# Shaping a minibinder against a DUF1462 family protein

The surface this binder covers is made mostly of loops. One carries a pair of cysteines with a serine between them, another runs from acidic residues into aromatic ones, and a third patch includes a glutamate, a serine and an arginine. The target is a DUF1462 family protein from Bacillaceae, and the binder is a helical minibinder of 85 residues.

Target sequence: MNIDVYGAEVLCPSCVNMPSAKKTHEWLQAALDRKYPGKSIQVSYIDIYTADLKGERREFAEKVLNDEYFYPLVVLNGNVVGEGSPRLKVIYEELGKLGITSEI

Starting binder: GPEVEREVERIAERFPDDQHARRYLKLLREEGEAEEFLEIIRGKGEKRERLAALVRKVYRKAGKEEMLELKRENVLNAFKDFLNQ

Modelled complex:
Amino acid sequence: MNIDVYGAEVLCPSCVNMPSAKKTHEWLQAALDRKYPGKSIQVSYIDIYTADLKGERREFAEKVLNDEYFYPLVVLNGNVVGEGSPRLKVIYEELGKLGITSEI
Amino acid sequence: GPEVEREVERIAERFPDDQHARRYLKLLREEGEAEEFLEIIRGKGEKRERLAALVRKVYRKAGKEEMLELKRENVLNAFKDFLNQ
């Protein structure tokens, strides 16, 4: 199971008091590890400026670059499950739709 | 018109890395509200209130009402220099 977090490390002047996309990636990975122990849920960080992206990753990175979504953009199984300020509740709900449940 | 849309594009070029400004201006153009935006930033009086109302209108038209709740202040802050003139 893989979740992609798209982001950029450039300065965004209006993003005051917002965690970076890399911090969002770290936070989400840690939260999923705690919530779903023993599940192999990997969170990958994708910089939208990476020049050699292919397939789905290229498509979503281009959408962020073209201002169609806010970053951090969270994609699970080809579906956007968060943008800008992703919410754990929504991500847990989407994982549940795929049959991924936790003991907690 | 085309001149109005080009001017909003020029404004967007001033914000190359500001996702709140860029995303809002893209939606603003797509929803046909570019002229009202320019009238607000070029005008006088109540600019912040008028821009806040236009942001709500644009996000409602685009079906992004939840986004408004989360990003309203970020958008207004992005345009603070225009609002203070």

All structures and binding changes here are computed predictions, not observations. Each round mutates the reference, meaning the best design so far, and compares the variant with it. Mutations are always in the binder.

## The edges of the site

Round 1 makes D17N+R22F. The binder's loop residue D17 rests against the target's V10, while R22, in helix 2, forms a salt bridge with the target's D67. Would this variant outcompete the reference? No, it is predicted to lose by a wide margin, and it cannot be placed reliably on the target. Phenylalanine cannot pair with an aspartate's charge, which may matter, but D17N could share the blame.

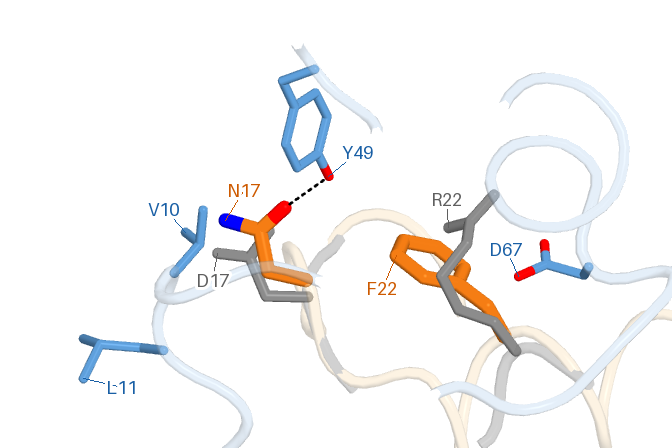
D17N+R22F near the target's V10, L11, Y49 and D67, with old side chains gray, new ones orange and target residues blue. The close-ups each come from a single predicted structure, whose polar contacts are dashed; the discussion ignores those that don't recur across predictions.

Round 2 tries L70E in helix 5, where the leucine has no lasting contact with the target. Should you prioritize it? Yes, predicted binding rises. The glutamate forms a salt bridge with the target's R87, so the gain probably comes from offering a polar patch a partner that leucine could not be. L70E joins the reference.

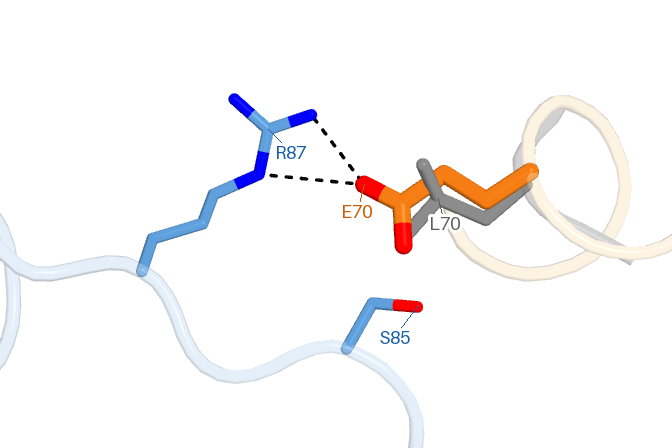
L70E beside the target's S85 and R87.

Round 3 combines R23E+K26M in helix 2. The binder's R23 hydrogen-bonds to the backbone of the target's D67 and E68, lies along its E68, Y69 and F70, and pairs with its E83. The binder's K26 bonds to the target's N66 backbone and touches D67. True or false: this variant binds less tightly? True, the prediction is much weaker, with no dependable binding arrangement. Removing two positive charges and adding a negative one plausibly clashes with this acidic stretch.

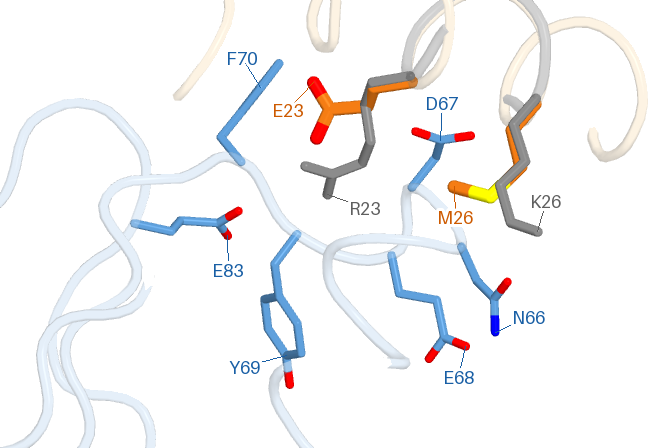
R23E+K26M, laid onto the earlier design's pose, near the target's N66, D67, E68, Y69, F70 and E83.

## Around the target's S14 and F70

Round 4 makes H20F+E70L. The binder's H20, in helix 2, hydrogen-bonds to the target's S14 and nestles against its C15, M18 and F70, while the binder's E70 pairs with the target's R87. Where does the variant land? Far below the reference in predicted binding. F20 keeps the same neighbors but cannot make the hydrogen bond, and L70 only grazes the target's S85. The binder's K64 takes over the target's E83 from R23, and its K71 loses contact. Either lost polar link could contribute.

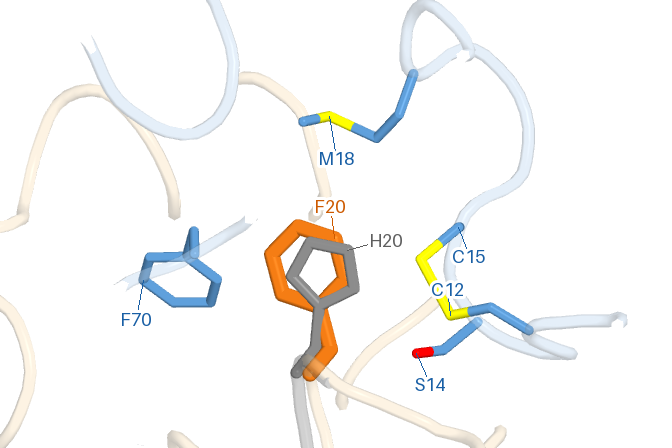
H20F among the target's C12, S14, C15, M18 and F70.

Round 5 tests K71Q in helix 5, where the lysine lies against the target's F70 and G84. Does it reduce affinity? Yes, predicted affinity falls. Glutamine still touches F70 but not G84, and the binder's N74 loses its hydrogen bond to the target's S14 backbone. Lysine's longer reach and positive charge may suit this spot near the target's E83.

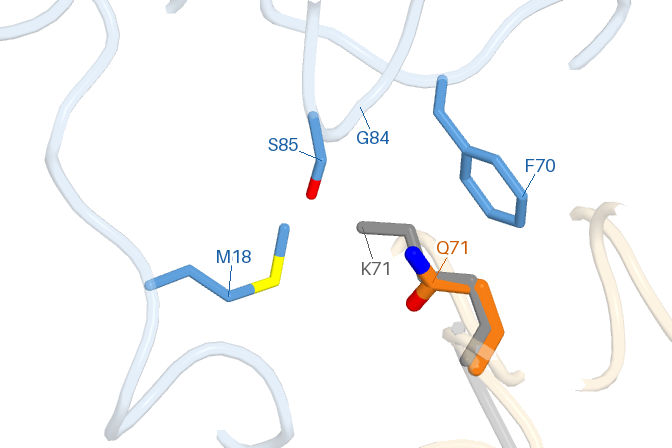
K71Q near the target's M18, F70, G84 and S85.

Round 6 pairs K26R+N74Q. The binder's K26 bonds to the target's N66 backbone and touches D67, and N74, in helix 5, bonds to the target's S14 backbone. Is this variant worse at binding? No, the two are predicted to be comparable, and the reference stays. R26 keeps its backbone bond and adds a salt bridge with the target's E68. Q74 touches S14 without bonding, and the binder's K71 leaves the target's G84. Gains and losses may cancel, or these contacts may count for little.

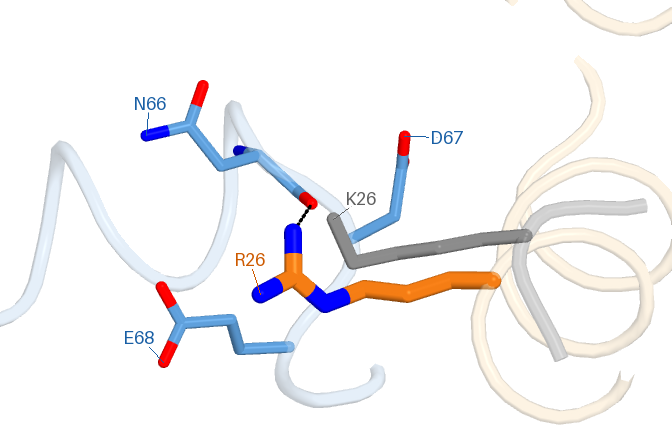
K26R beside the target's N66, D67 and E68.

Round 7 puts E69P+K71H into helix 5. The binder's E69 has no regular target partner, and its K71 touches the target's F70 and G84. Would the variant outcompete the reference? No, it is expected to lose heavily. P69 stays clear of the target and H71 reaches only F70. The binder's N74 loses its hydrogen bond, and R23 leaves the target's Y69 and cedes E83 to the binder's K64. Proline may distort the helix, adding to the likely cost of replacing the lysine.

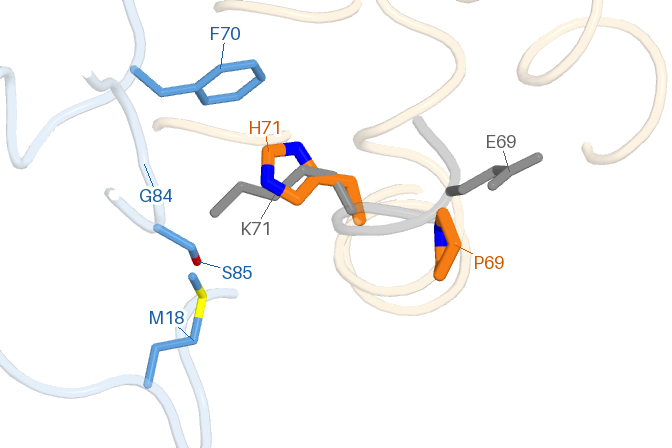
K71H and E69P, with the target's M18, F70, G84 and S85.

## Helix 2 and its surroundings

Round 8 makes R23Q alone, replacing the arginine that bonds to the backbone of the target's D67 and E68 and reaches its Y69, F70 and E83. Should this one be a priority? No, computed binding falls sharply. Glutamine retains the bond to D67 and contact with F70 but gives up the rest. A shorter, neutral side chain apparently cannot span this acidic loop as arginine does.

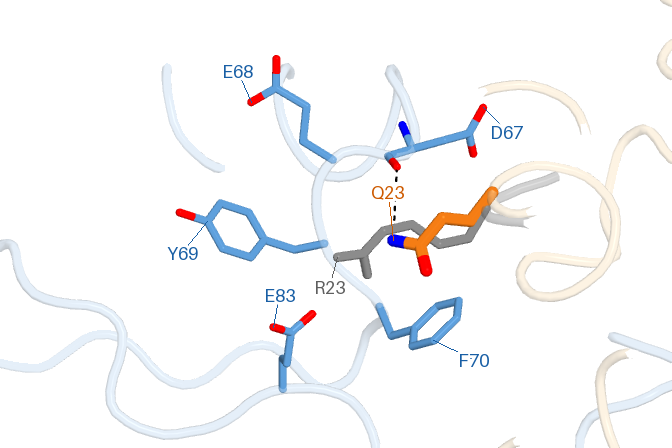
R23Q facing the target's D67, E68, Y69, F70 and E83.

Round 9 makes Q19R+E70F. The binder's Q19, in helix 2, fits against the target's C15, F70 and Y71 and hydrogen-bonds to the Y71 backbone, while the binder's E70 pairs with the target's R87. True or false: binding weakens? True, it is predicted to weaken greatly, and the complex has no trustworthy arrangement. Arginine may be too large for glutamine's niche, and phenylalanine cannot form the salt bridge, but their effects cannot be separated.

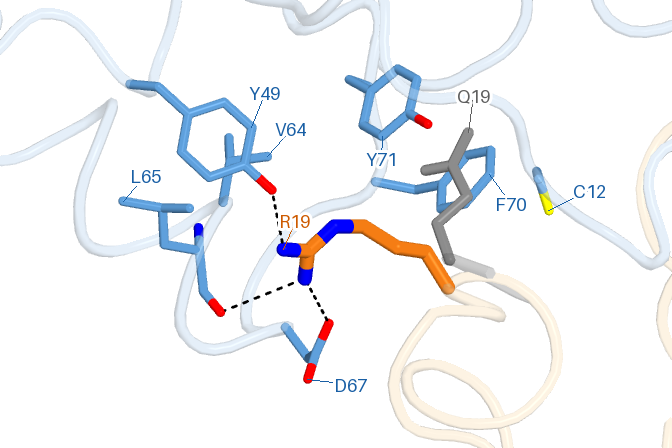
Q19R near the target's C12, Y49, D67, F70 and Y71.

Round 10 makes D18E+R23Q. The binder's loop residue D18 touches the target's P13 and hydrogen-bonds to both the side chain and backbone of S14, while R23 spans the target's acidic loop. Where does this pair land? Far below the reference in the prediction, with its placement uncertain. R23Q already carries a large penalty alone, so this says little about the longer acid at position 18.

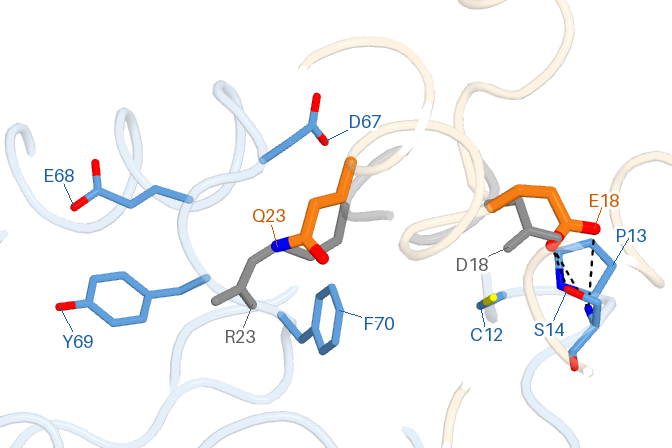
R23Q and D18E, with the target's P13, S14, D67, E68, Y69 and F70.

Round 11 tries R42K in helix 3, where the arginine makes no sustained target contact. Does it reduce affinity? No, predicted affinity is about the same, and the reference is kept. Lysine preserves the charge and likewise stays away from the target. The binder's K71 loses touch with the target's G84, suggesting that this contact alone matters little.

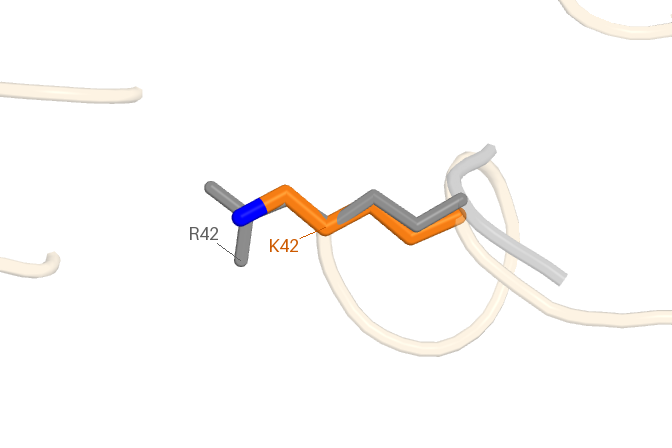
R42K, with no target residue close enough to be drawn.

Round 12 makes D18N+N74H. The binder's D18 and N74 both hydrogen-bond to the target's S14, and D18 also touches its P13. Is the variant worse at binding? Yes, far worse by prediction. N18 keeps a bond to S14 and touches the target's C12, but loses the backbone bond, and H74 only brushes S14. The binder's H20 also lets go of S14, and its Q19 of C15. Although the binder's E70 gains a bond to the target's S85, the network around S14 seems to unravel.

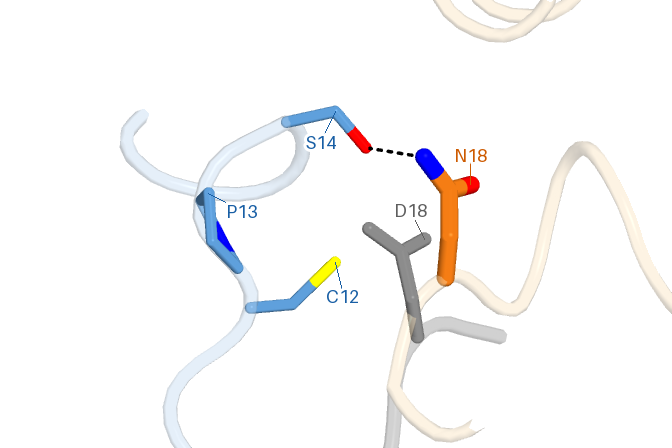
D18N beside the target's C12, P13 and S14.

Round 13 makes D18N+N74L, replacing those same partners of the target's S14. Would this version outcompete the reference? No, it is modelled as much weaker. Neither new residue holds a target contact, and the binder's H20 and Q19 again lose S14 and C15. New links from the binder's K64 to the target's E83, and E70 to S85, do not compensate. D18N is a suspect in both rounds, since a carboxylate accepts hydrogen bonds better than an amide, but it is never tested alone.

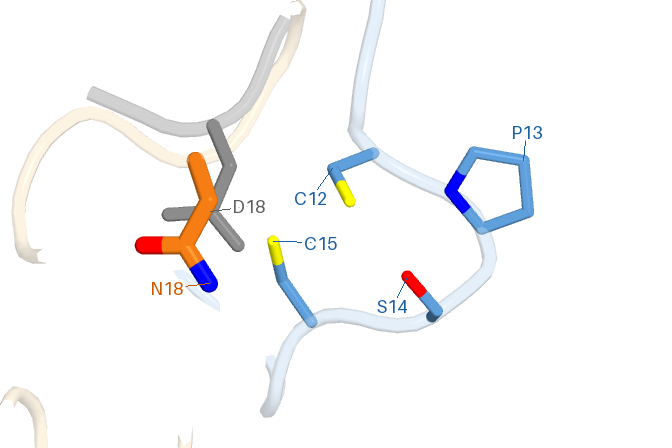
D18N near the target's C12, P13, S14 and C15.

Round 14 makes D17Y+R23T. The binder's D17 touches the target's V10, and R23 holds the backbone of its D67 and E68 while pairing with E83. Is this a variant to prioritize? No, predicted binding falls. Y17 still meets V10, but T23 touches the target's D67 and F70 without polar bonds, the likely cost. The binder's Q19 shifts from the target's C15 to C12. The contacts do not explain why the drop is milder than with R23Q.

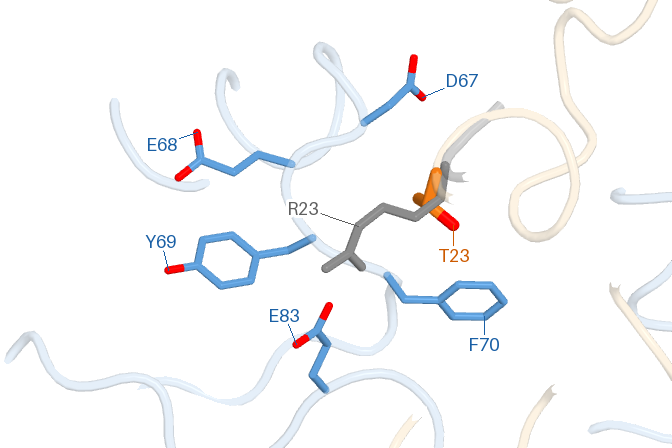
R23T facing the target's D67, E68, Y69, F70 and E83.

Round 15 makes R23L alone, at the arginine that both bonds to the target's acidic loop and lies along its Y69 and F70. True or false: this variant binds less tightly? True, and the predicted loss is large. Leucine touches the target's D67, Y69 and F70 but offers no hydrogen bonds or charge. Nonpolar contact alone appears insufficient here.

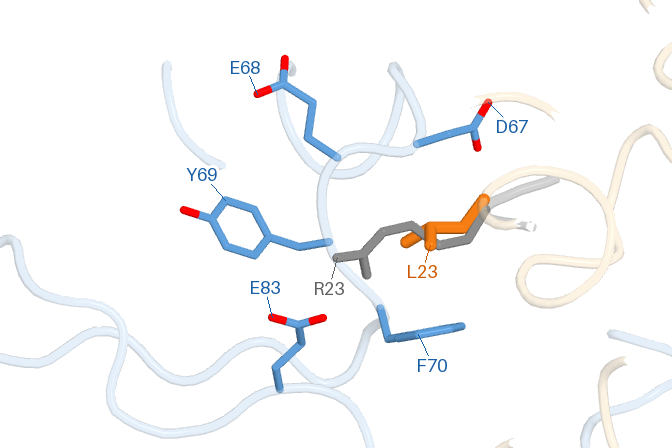
R23L near the target's D67, E68, Y69, F70 and E83.

## The target's F70 and the adjoining acidic loop

Round 16 makes Y24F+M67L. The binder's Y24, in helix 2, has no consistent target contact, and M67, in helix 5, leans on the target's F70 and E83. Where does the variant land? Above the reference in predicted binding. F24 remains out of contact and L67 keeps methionine's partners, so the contacts do not explain the gain. A less flexible leucine or a snugger binder interior might contribute. Both mutations are carried forward.

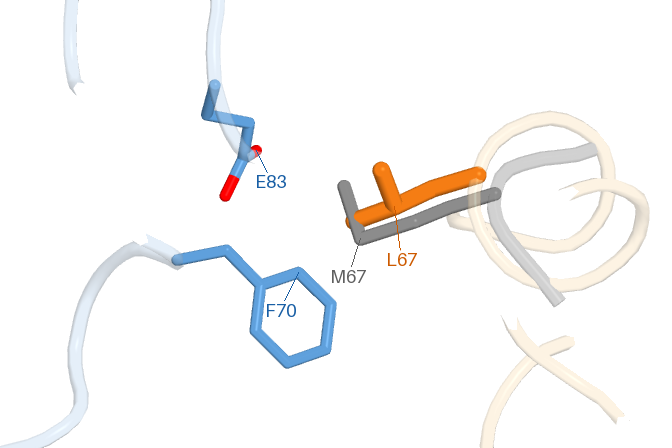
M67L beside the target's F70 and E83.

Round 17 makes K26V+Y59F. The binder's K26 bonds to the target's N66 backbone and touches D67, while Y59, in helix 4, just skims the target's F70. Does this pair reduce affinity? No, it raises predicted affinity, and both mutations enter the reference. V26 hardly reaches D67, but F59 now sits against F70. The binder's K64 replaces R23 as the partner of the target's E83, and its Q19 leaves F70. The binder's E70 trades the target's R87 for hydrogen bonds to S85. Closer aromatic contact is a plausible reason, though neither mutation is isolated.

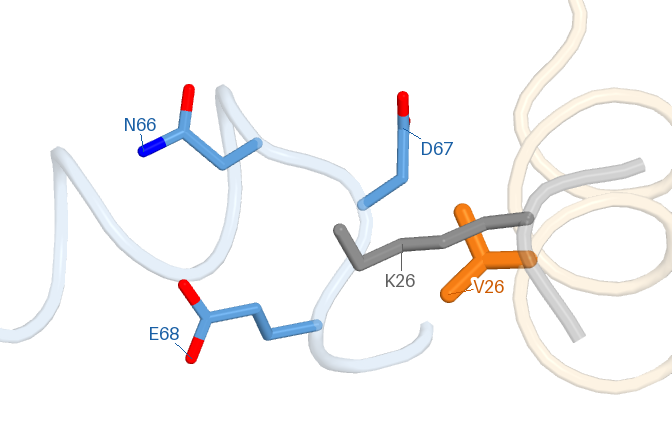
K26V near the target's N66, D67 and E68.

Round 18 makes D17R+R23K. The binder's D17 touches the target's V10, while R23 bonds to the backbone of its D67 and E68 and lies along Y69 and F70. Is the variant worse at binding? Yes, it is predicted to be far worse. R17 keeps V10 and adds a hydrogen bond to the target's Y49, and K23 keeps the backbone bonds but loses Y69. Such modest contact changes do not account for the drop. Arginine's broad, flat tip may matter at 23, or the charge reversal at 17 may be costly.

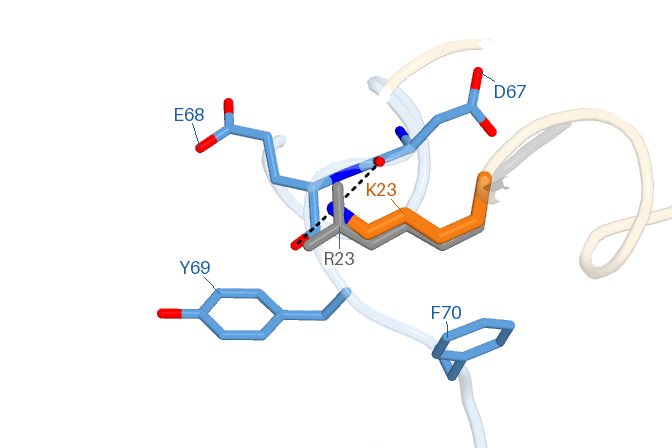
R23K facing the target's D67, E68, Y69 and F70.

## What this target wants from a binder

The best design comes from round 17 and carries Y24F+K26V+Y59F+M67L+L70E. It is predicted to bind far better than the start, with a confidently modelled interface.

Final binder: GPEVEREVERIAERFPDDQHARRFLVLLREEGEAEEFLEIIRGKGEKRERLAALVRKVFRKAGKEELLEEKRENVLNAFKDFLNQ

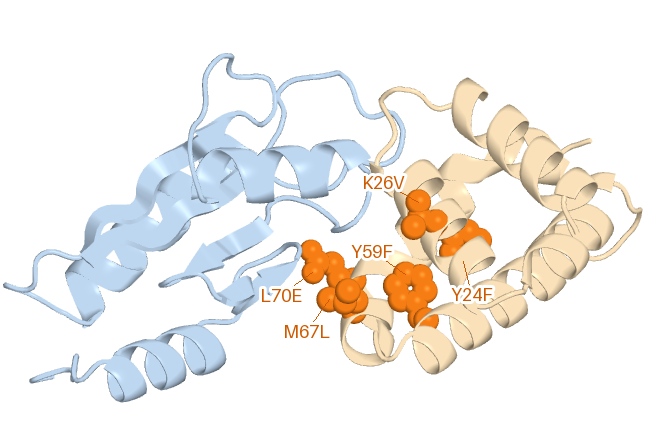
The whole final complex, with the target pale blue, the binder pale orange and side chains that differ from the start as orange spheres.

The predictions favor a polar core in helix 2 and the loop before it. The clearest preference is arginine at binder position 23, bonded to the backbone of the target's D67 and E68. Every variant replacing it fares worse, even one that keeps the charge. Paired mutations give less direct support for keeping the binder's D18 and H20 on the target's S14, Q19 on the Y71 backbone, and R22 against D67.

Around the target's F70, the predictions favor the binder's nonpolar F59 and L67, each introduced with a companion mutation, and lysine at 71. Glutamate at binder position 70 suits the target's S85 and R87 patch, while the binder's K64 supplies a positive partner for the target's E83. Binder positions 26, 42 and 74 appear more tolerant.

The changes to avoid, on these predictions, are shortening or neutralizing the binder's R23, stripping hydrogen-bond partners from the target's S14, placing a greasy side chain at binder position 70, and probably putting proline into helix 5.